Redesigning an antibody Fv against a Roseibium ArsR/SmtB family transcription factor

Target, an ArsR/SmtB family transcription factor from Roseibium: MIENDIFRALADPTRRSIFEKLANGGKNASELRQGMEISQPAMSQHLAILRKAQLVREERQGRFVNYSVDPKGVTHIAQWFAKYRAFWPARVEALKDLLKEMDQ

Starting Fv: VH: QVQLVQSGAEVKKPGASVKVSCETSGYHVLLFGISWVRQAPGHGLEWMGWIVFAADITNYAQKLQGRVTMTTDTSTSTAYMELRSLRSDDTAVYYCARSFIFSPALKYWGQGTLVTVSS VL: DIQMTQSPSSVSASVGDRVTITCRASQGISDELAWFQHKPGKAPKLLIYAASTLHSGVPSRFSGSGSGTDFTLTISSLQPEDFATYYCQQAYSTPWTFGQGTRLEIK

Binder residues carry H: (heavy) or L: (light), unprefixed residues are the target's, and numbering is sequential along each chain. All structures and binding effects were computed, and none was tested by experiment.

The starting site was largely helical. The heavy-chain loops covered a hydrophobic patch including Leu10, Phe19, Ala23, Val69, Val74, Ile77, Phe81 and Trp88, while Glu20 and Asn24 provided polar partners.

1. The first mutant combined H:L31Q and H:I57W. H:Leu31 had rested on Phe19 and Ile77, and H:Ile57 on Phe81 and Trp88. It scored far below the start. No reliable pose emerged; a polar amide may have suited the greasy patch poorly, or tryptophan may have crowded its aromatic neighbors.

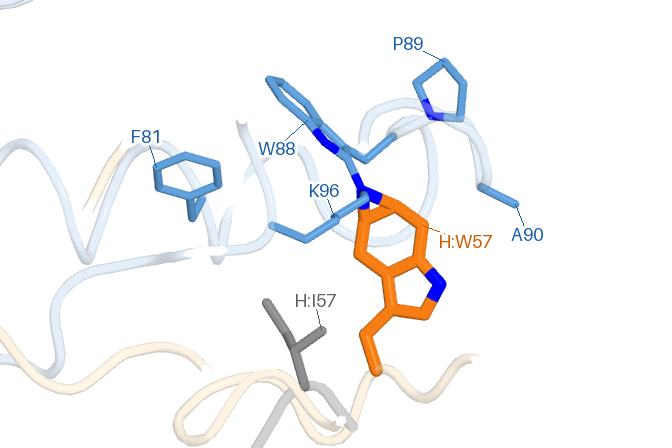
H:I57W, with the old side chain gray, the new one orange, and target residues including Phe81 and Trp88 blue. In every panel, a dashed line is a polar contact in that particular model; the text goes by what most predictions agree on, which may be fewer bonds.

2. Next came H:H28D, H:F32S, H:I101L and L:P95S. H:His28 had touched Ala23 and Val69, H:Phe32 Ala23, and H:Ile101 Phe81; L:Pro95 had no steady partner. Predicted binding was greatly reduced. The Fv could not be placed with confidence, perhaps because aspartate and serine offered little nonpolar cover for Ala23.

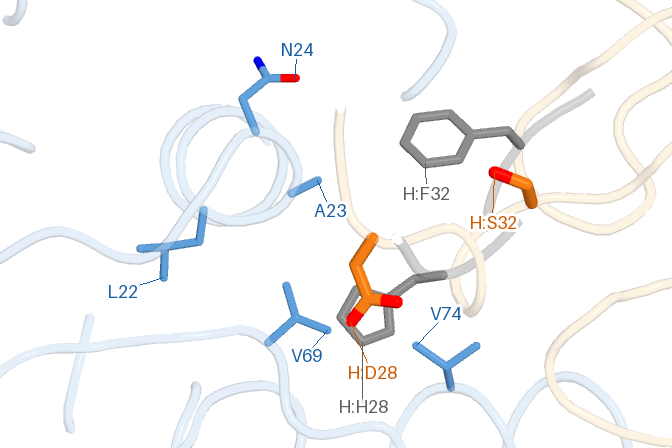
H:H28D and H:F32S near target Ala23, Asn24 and Val69.

3. H:H28I and H:F100R replaced the histidine beside Ala23 and Val69 and the ring lying against Phe19 and Glu20. The mutant was far inferior by the score, and its pose was uncertain. Arginine could in principle pair with Glu20, but may have been a poor substitute for aromatic packing.

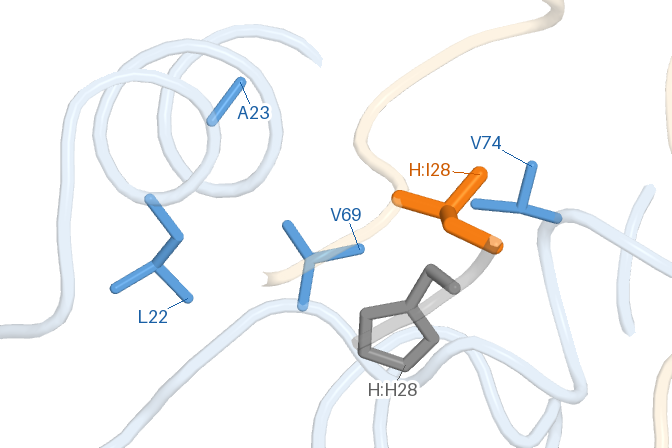
H:H28I with target Ala23, Val69 and Val74.

4. This mutant carried H:A54P, H:S103D, H:A105T and L:A91L. H:Ala54 had met Phe81 and H:Ser103 had grazed Glu20; the other two lacked stable contacts. The predicted effect was negative. With no dependable pose, candidate causes included proline constraining CDR-H2 and aspartate repelling Glu20.

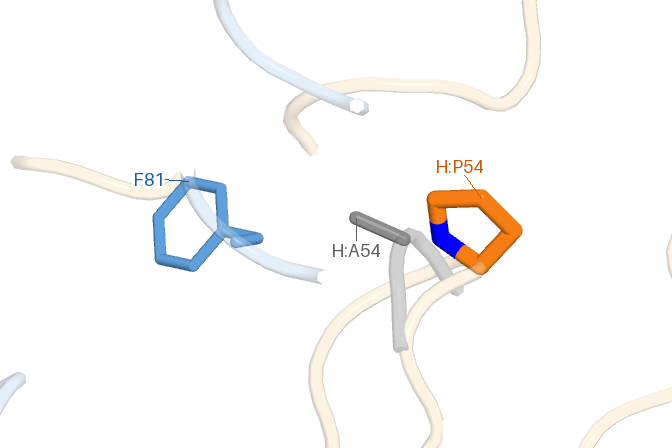
H:A54P beside target Phe81.

5. H:A54V enlarged the alanine against Phe81, while L:H55Y changed a residue with no steady contact. Predicted binding was essentially unchanged, so the start remained the current lead. H:Val54 reached Ala78 as well as Phe81, and L:Tyr55 found no partner. There seemed to be room for valine, though extra contact brought no evident gain.

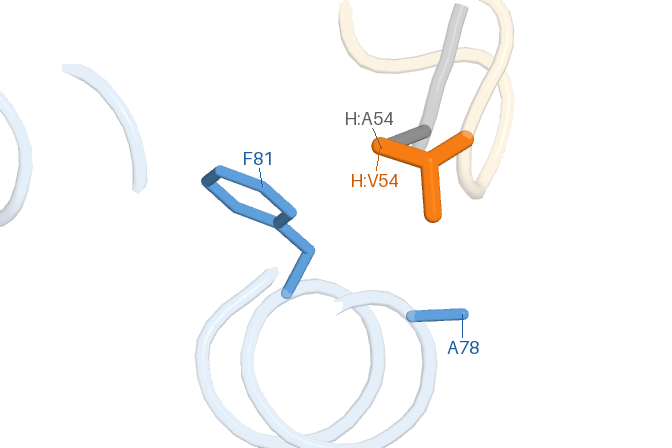
H:A54V with target Ala78 and Phe81.

6. H:H28Y and H:F32L altered both residues over Ala23. They came with H:S103G, at the fringe of Glu20, and L:T94S, which lay outside the steady contacts. The set was predicted to be strongly deleterious. Its placement was unresolved, but the surface around Ala23 may have required a particular shape as well as hydrophobicity.

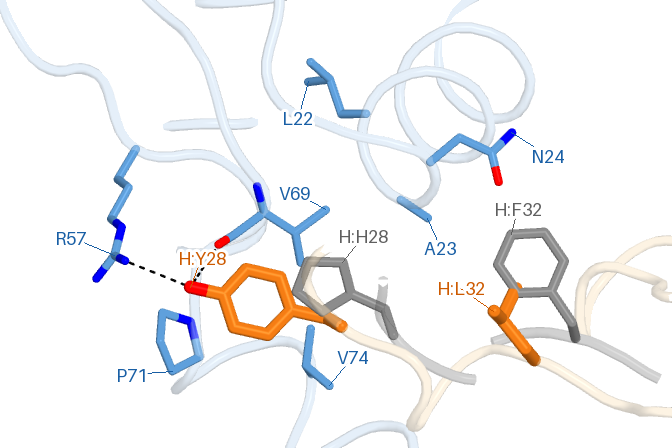
H:H28Y and H:F32L near target Ala23, Val69 and Pro71.

7. H:F100V shrank the side chain on Phe19 and Glu20, and H:K107H replaced the lysine salt-bridged to Glu20. The mutant scored far below the current lead and gave no trustworthy pose. Histidine is shorter than lysine and mostly neutral, so the pair probably sacrificed both charge pairing and packing.

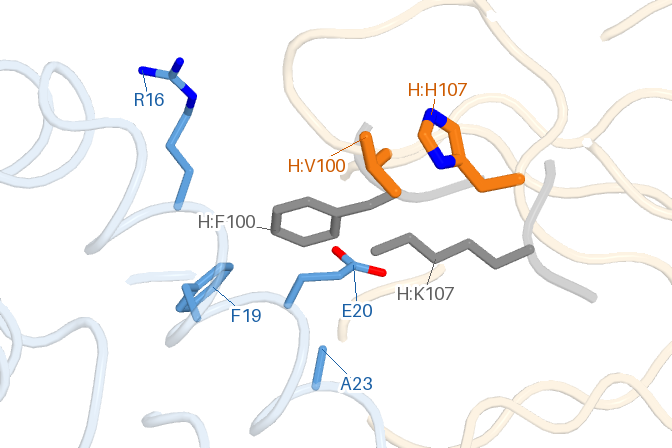
H:F100V and H:K107H with target Arg16, Phe19 and Glu20.

8. H:L31A, H:W50F, H:A54P and H:I101L were tried together. H:Leu31 had covered Phe19 and Ile77, H:Ala54 and H:Ile101 had met Phe81, and H:Trp50 had no regular partner. The predicted effect was strongly negative. New contacts could not be assigned, though trimming leucine to alanine plausibly left a hydrophobic gap.

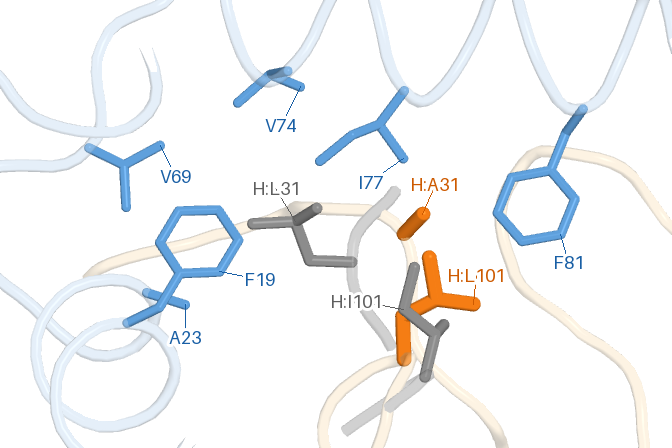
H:I101L and H:L31A, overlaid on the earlier pose, with target Phe19, Ile77 and Phe81.

9. H:F32Y and H:A54Y put tyrosines at positions facing Ala23 and Phe81, respectively. Predicted binding was sharply reduced, with no convincing pose. Since valine had been tolerated in place of H:Ala54, tyrosine may have exceeded the available space; burying the hydroxyl of H:Tyr32 was another possible cost.

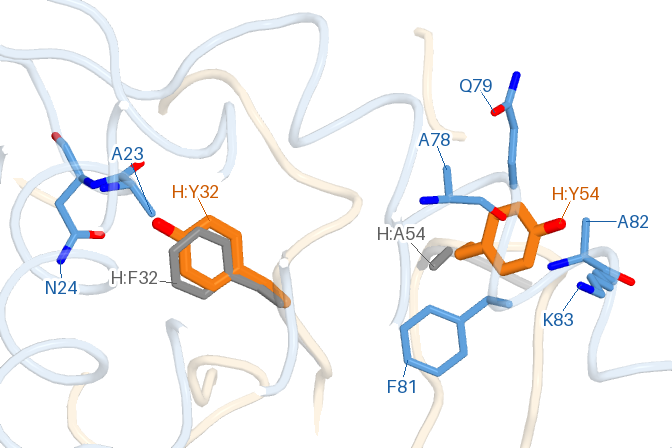
H:F32Y and H:A54Y, overlaid on the earlier pose, with target Ala23, Ala78 and Phe81.

10. H:H28W enlarged the ring beside Ala23 and Val69, and H:F102Y added a hydroxyl to the ring on Leu10 and Ile77. This pair was much inferior by the score. The geometry remained uncertain, leaving excess bulk or a polar group in nonpolar surroundings as possible explanations.

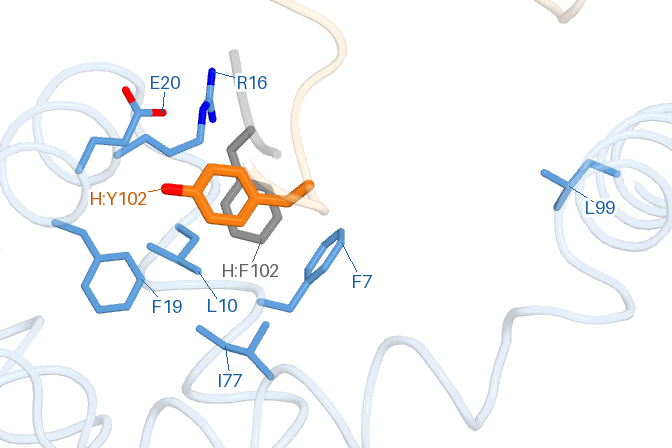
H:F102Y among target Phe7, Leu10, Phe19 and Ile77.

11. H:F100N and H:I101S made two CDR-H3 residues polar. The first had contacted Phe19 and Glu20, the second Phe81. The swaps were predicted to be highly deleterious. No reliable complex emerged, probably because small polar side chains could not shield the target's aromatic rings from water.

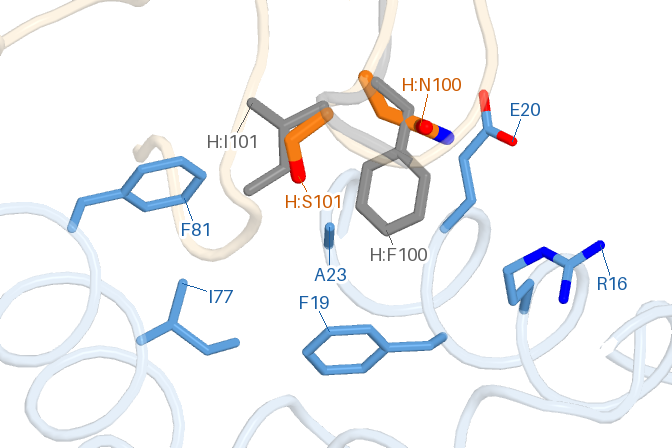
H:F100N and H:I101S, overlaid on the earlier pose, with target Phe19, Glu20 and Phe81.

12. H:D56G and L:Y92R changed two residues without steady target contacts. Predicted binding was improved, and this mutant became the current lead. L:Arg92 formed a salt bridge with Asp97 and a backbone hydrogen bond to Lys96, despite the like charge of nearby Lys100. H:Gly56 brushed Arg85. Elsewhere, L:Glu32 paired with Lys100, L:Ala91 gained a backbone hydrogen bond to Lys96, and H:Ala55 met Phe81. The light chain's new grip on this charged helix likely helped, although neither swap was tested alone.

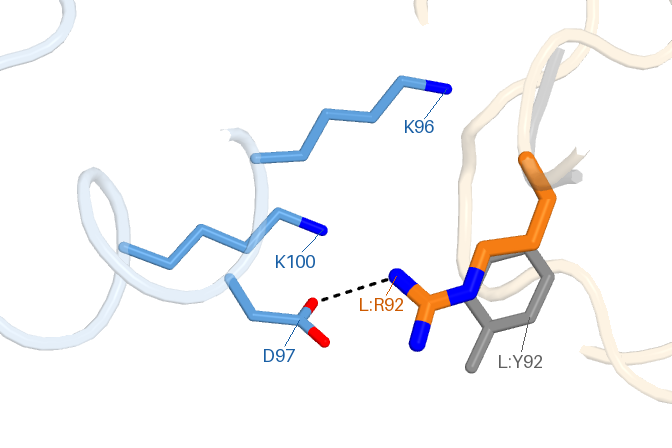
L:Y92R with target Lys96, Asp97 and Lys100.

13. H:L30V shortened the leucine on Val74, and H:R98P removed the arginine hydrogen-bonded to Asn24. The mutant scored far below the current lead. Its pose was indeterminate; proline cannot supply that side-chain bond and may also have distorted the base of CDR-H3.

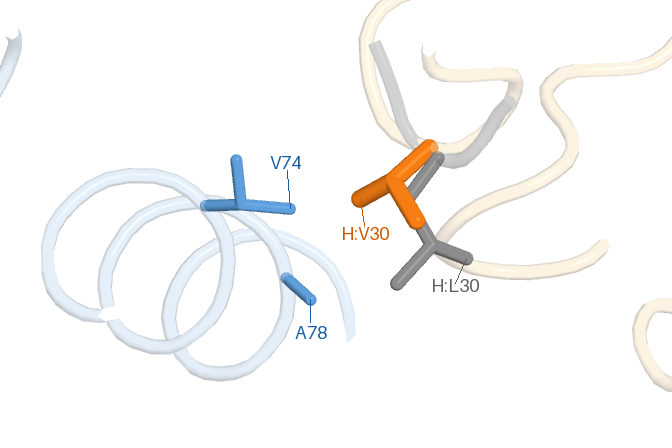
H:L30V, overlaid on the earlier pose, with target Val74 and Ala78.

14. The next swaps were H:W50M, H:V52K, H:I101M and L:W96Y. In the current lead, H:Trp50 touched Val92, H:Val52 had no steady partner, H:Ile101 met Phe81, and L:Trp96 grazed Lys96. The mutant was superior by the score, and all four were carried forward. H:Met101 now lay against Leu10, Phe19 and Ile77, while H:Phe102 left Leu10 and Ile77 for Trp88. H:Lys52 also leaned on Trp88, H:Met50 skimmed it, and L:Tyr96 still only grazed Lys96. H:Leu30 reached Ala78 and L:Ser30 hydrogen-bonded to Lys100, but H:Ala55 lost its packing against Arg85. Flexible, unbranched H:Met101 may have fitted the hydrophobic patch better, though its contribution was not isolated.

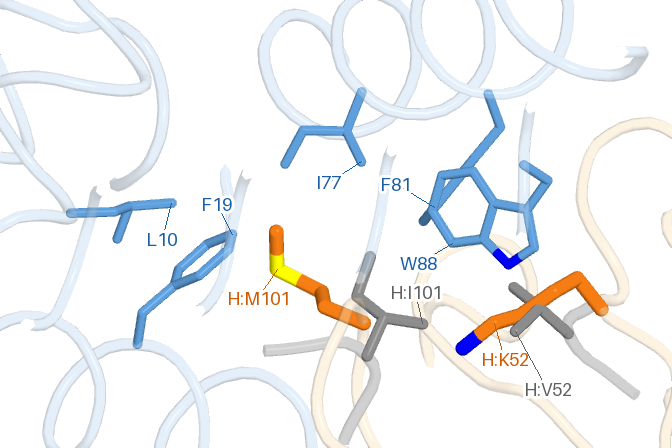
H:I101M and H:V52K with target Leu10, Phe19, Ile77, Phe81 and Trp88.

15. H:I57V trimmed a side chain spanning Phe81, Arg85 and Trp88, and L:D31N neutralized an aspartate salt-bridged to Lys100. The predicted effect was negative. H:Val57 kept only a glancing contact with Arg85, and L:Asn31 had no steady partner. H:Met101 traded Leu10 and Phe19 for Phe81, H:Phe102 regained Leu10, and H:Phe100 lost Ala23. Even these conservative swaps apparently removed useful reach, useful charge, or both.

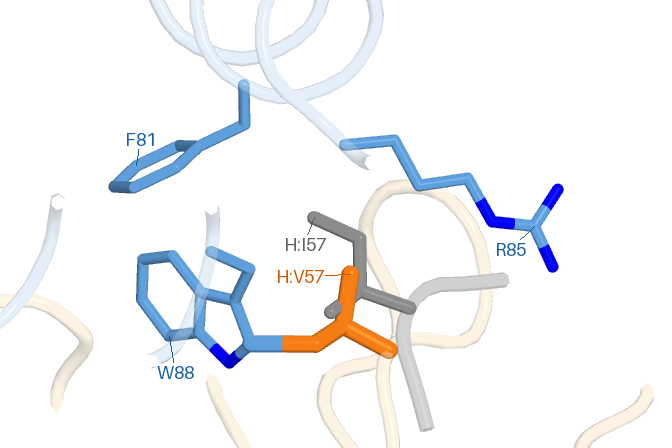
H:I57V with target Phe81, Arg85 and Trp88.

16. H:A105T changed a residue with no stable contact, and L:T94A one that lightly touched Pro89. The mutant scored above the current lead and replaced it. Neither new side chain steadily engaged the target. L:Ser93 went from packing against Glu93 to hydrogen-bonding with it, and H:Phe102 lost Trp88. These contacts did not clearly explain the gain.

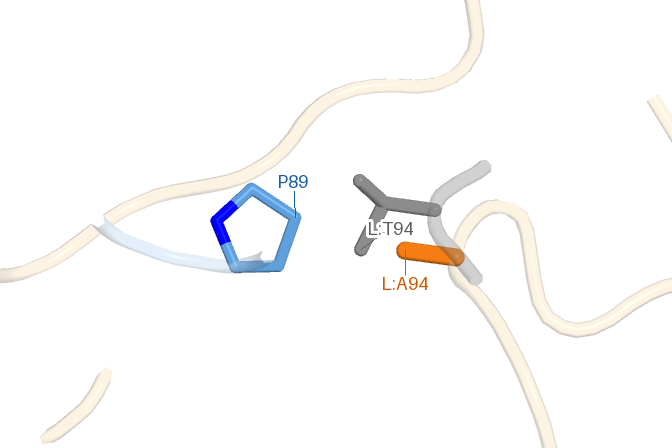
L:T94A near target Pro89.

17. This mutant combined H:H28Y, H:I57E, H:M101A and L:A91L. H:His28 had touched Val69 and Val74; H:Ile57, Phe81, Arg85 and Trp88; and H:Met101, Leu10, Phe19 and Ile77. L:Ala91 had made a backbone hydrogen bond to Lys96. Predicted binding was greatly reduced, and no credible pose remained. Placing a charge against aromatic rings and truncating the methionine may both have undermined hydrophobic packing.

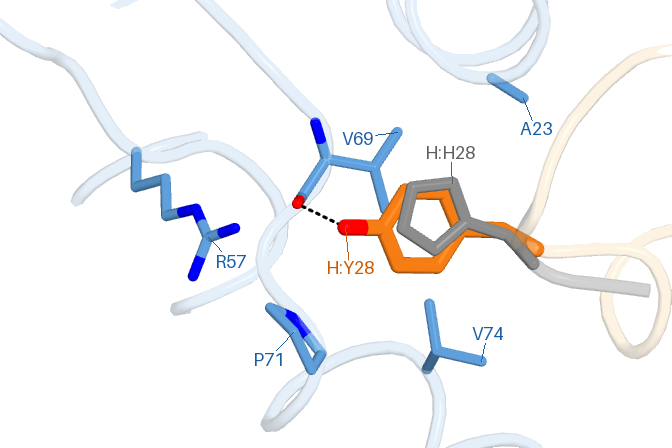
H:H28Y with target Val69, Pro71 and Val74.

The best design was mutant 16, which scored far above the start and had a confidently predicted interface. It carried H:W50M, H:V52K, H:D56G, H:I101M, H:A105T, L:Y92R, L:T94A and L:W96Y.

Final Fv: VH: QVQLVQSGAEVKKPGASVKVSCETSGYHVLLFGISWVRQAPGHGLEWMGMIKFAAGITNYAQKLQGRVTMTTDTSTSTAYMELRSLRSDDTAVYYCARSFMFSPTLKYWGQGTLVTVSS VL: DIQMTQSPSSVSASVGDRVTITCRASQGISDELAWFQHKPGKAPKLLIYAASTLHSGVPSRFSGSGSGTDFTLTISSLQPEDFATYYCQQARSAPYTFGQGTRLEIK

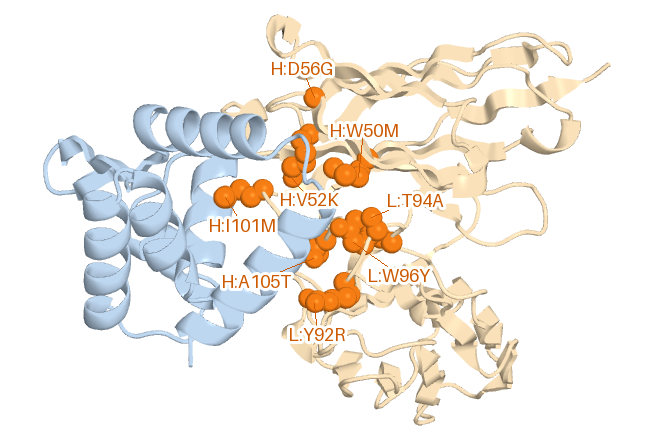
The final complex, with the target pale blue, the binder pale orange, and side chains that differ from the start as orange spheres.

The predictions favored a hydrophobic center supplied by the heavy chain. H:Leu31, H:Phe100 and H:Met101 gathered around Phe19, with the methionine also reaching Leu10 and Ile77. H:His28, H:Leu30 and H:Phe32 covered Val69, Val74 and Ala23. Around Phe81, the preferred arrangement was a small residue such as H:Ala54 beside the longer aliphatic H:Ile57. H:Phe102 finished against Val92, Leu95 and Leu99, although its partners varied between designs.

Around that center, the predictions favored complementary polar groups: H:Lys107 for Glu20, H:Arg98 for Asn24, L:Arg92 for Asp97, and the acidic L:Asp31 and L:Glu32 for Lys100 and Lys96. L:Ser30, L:Ala91 and L:Ser93 added hydrogen bonds along the same helix.

Because swaps always came in groups, rules for single positions remained inferences. Overall, the predictions argued against shrinking the central hydrophobic residues or making them polar, replacing H:His28 or H:Phe32, putting proline at contact positions, and removing salt bridges. They favored keeping the hydrophobic patch covered while extending charge pairing through the light chain.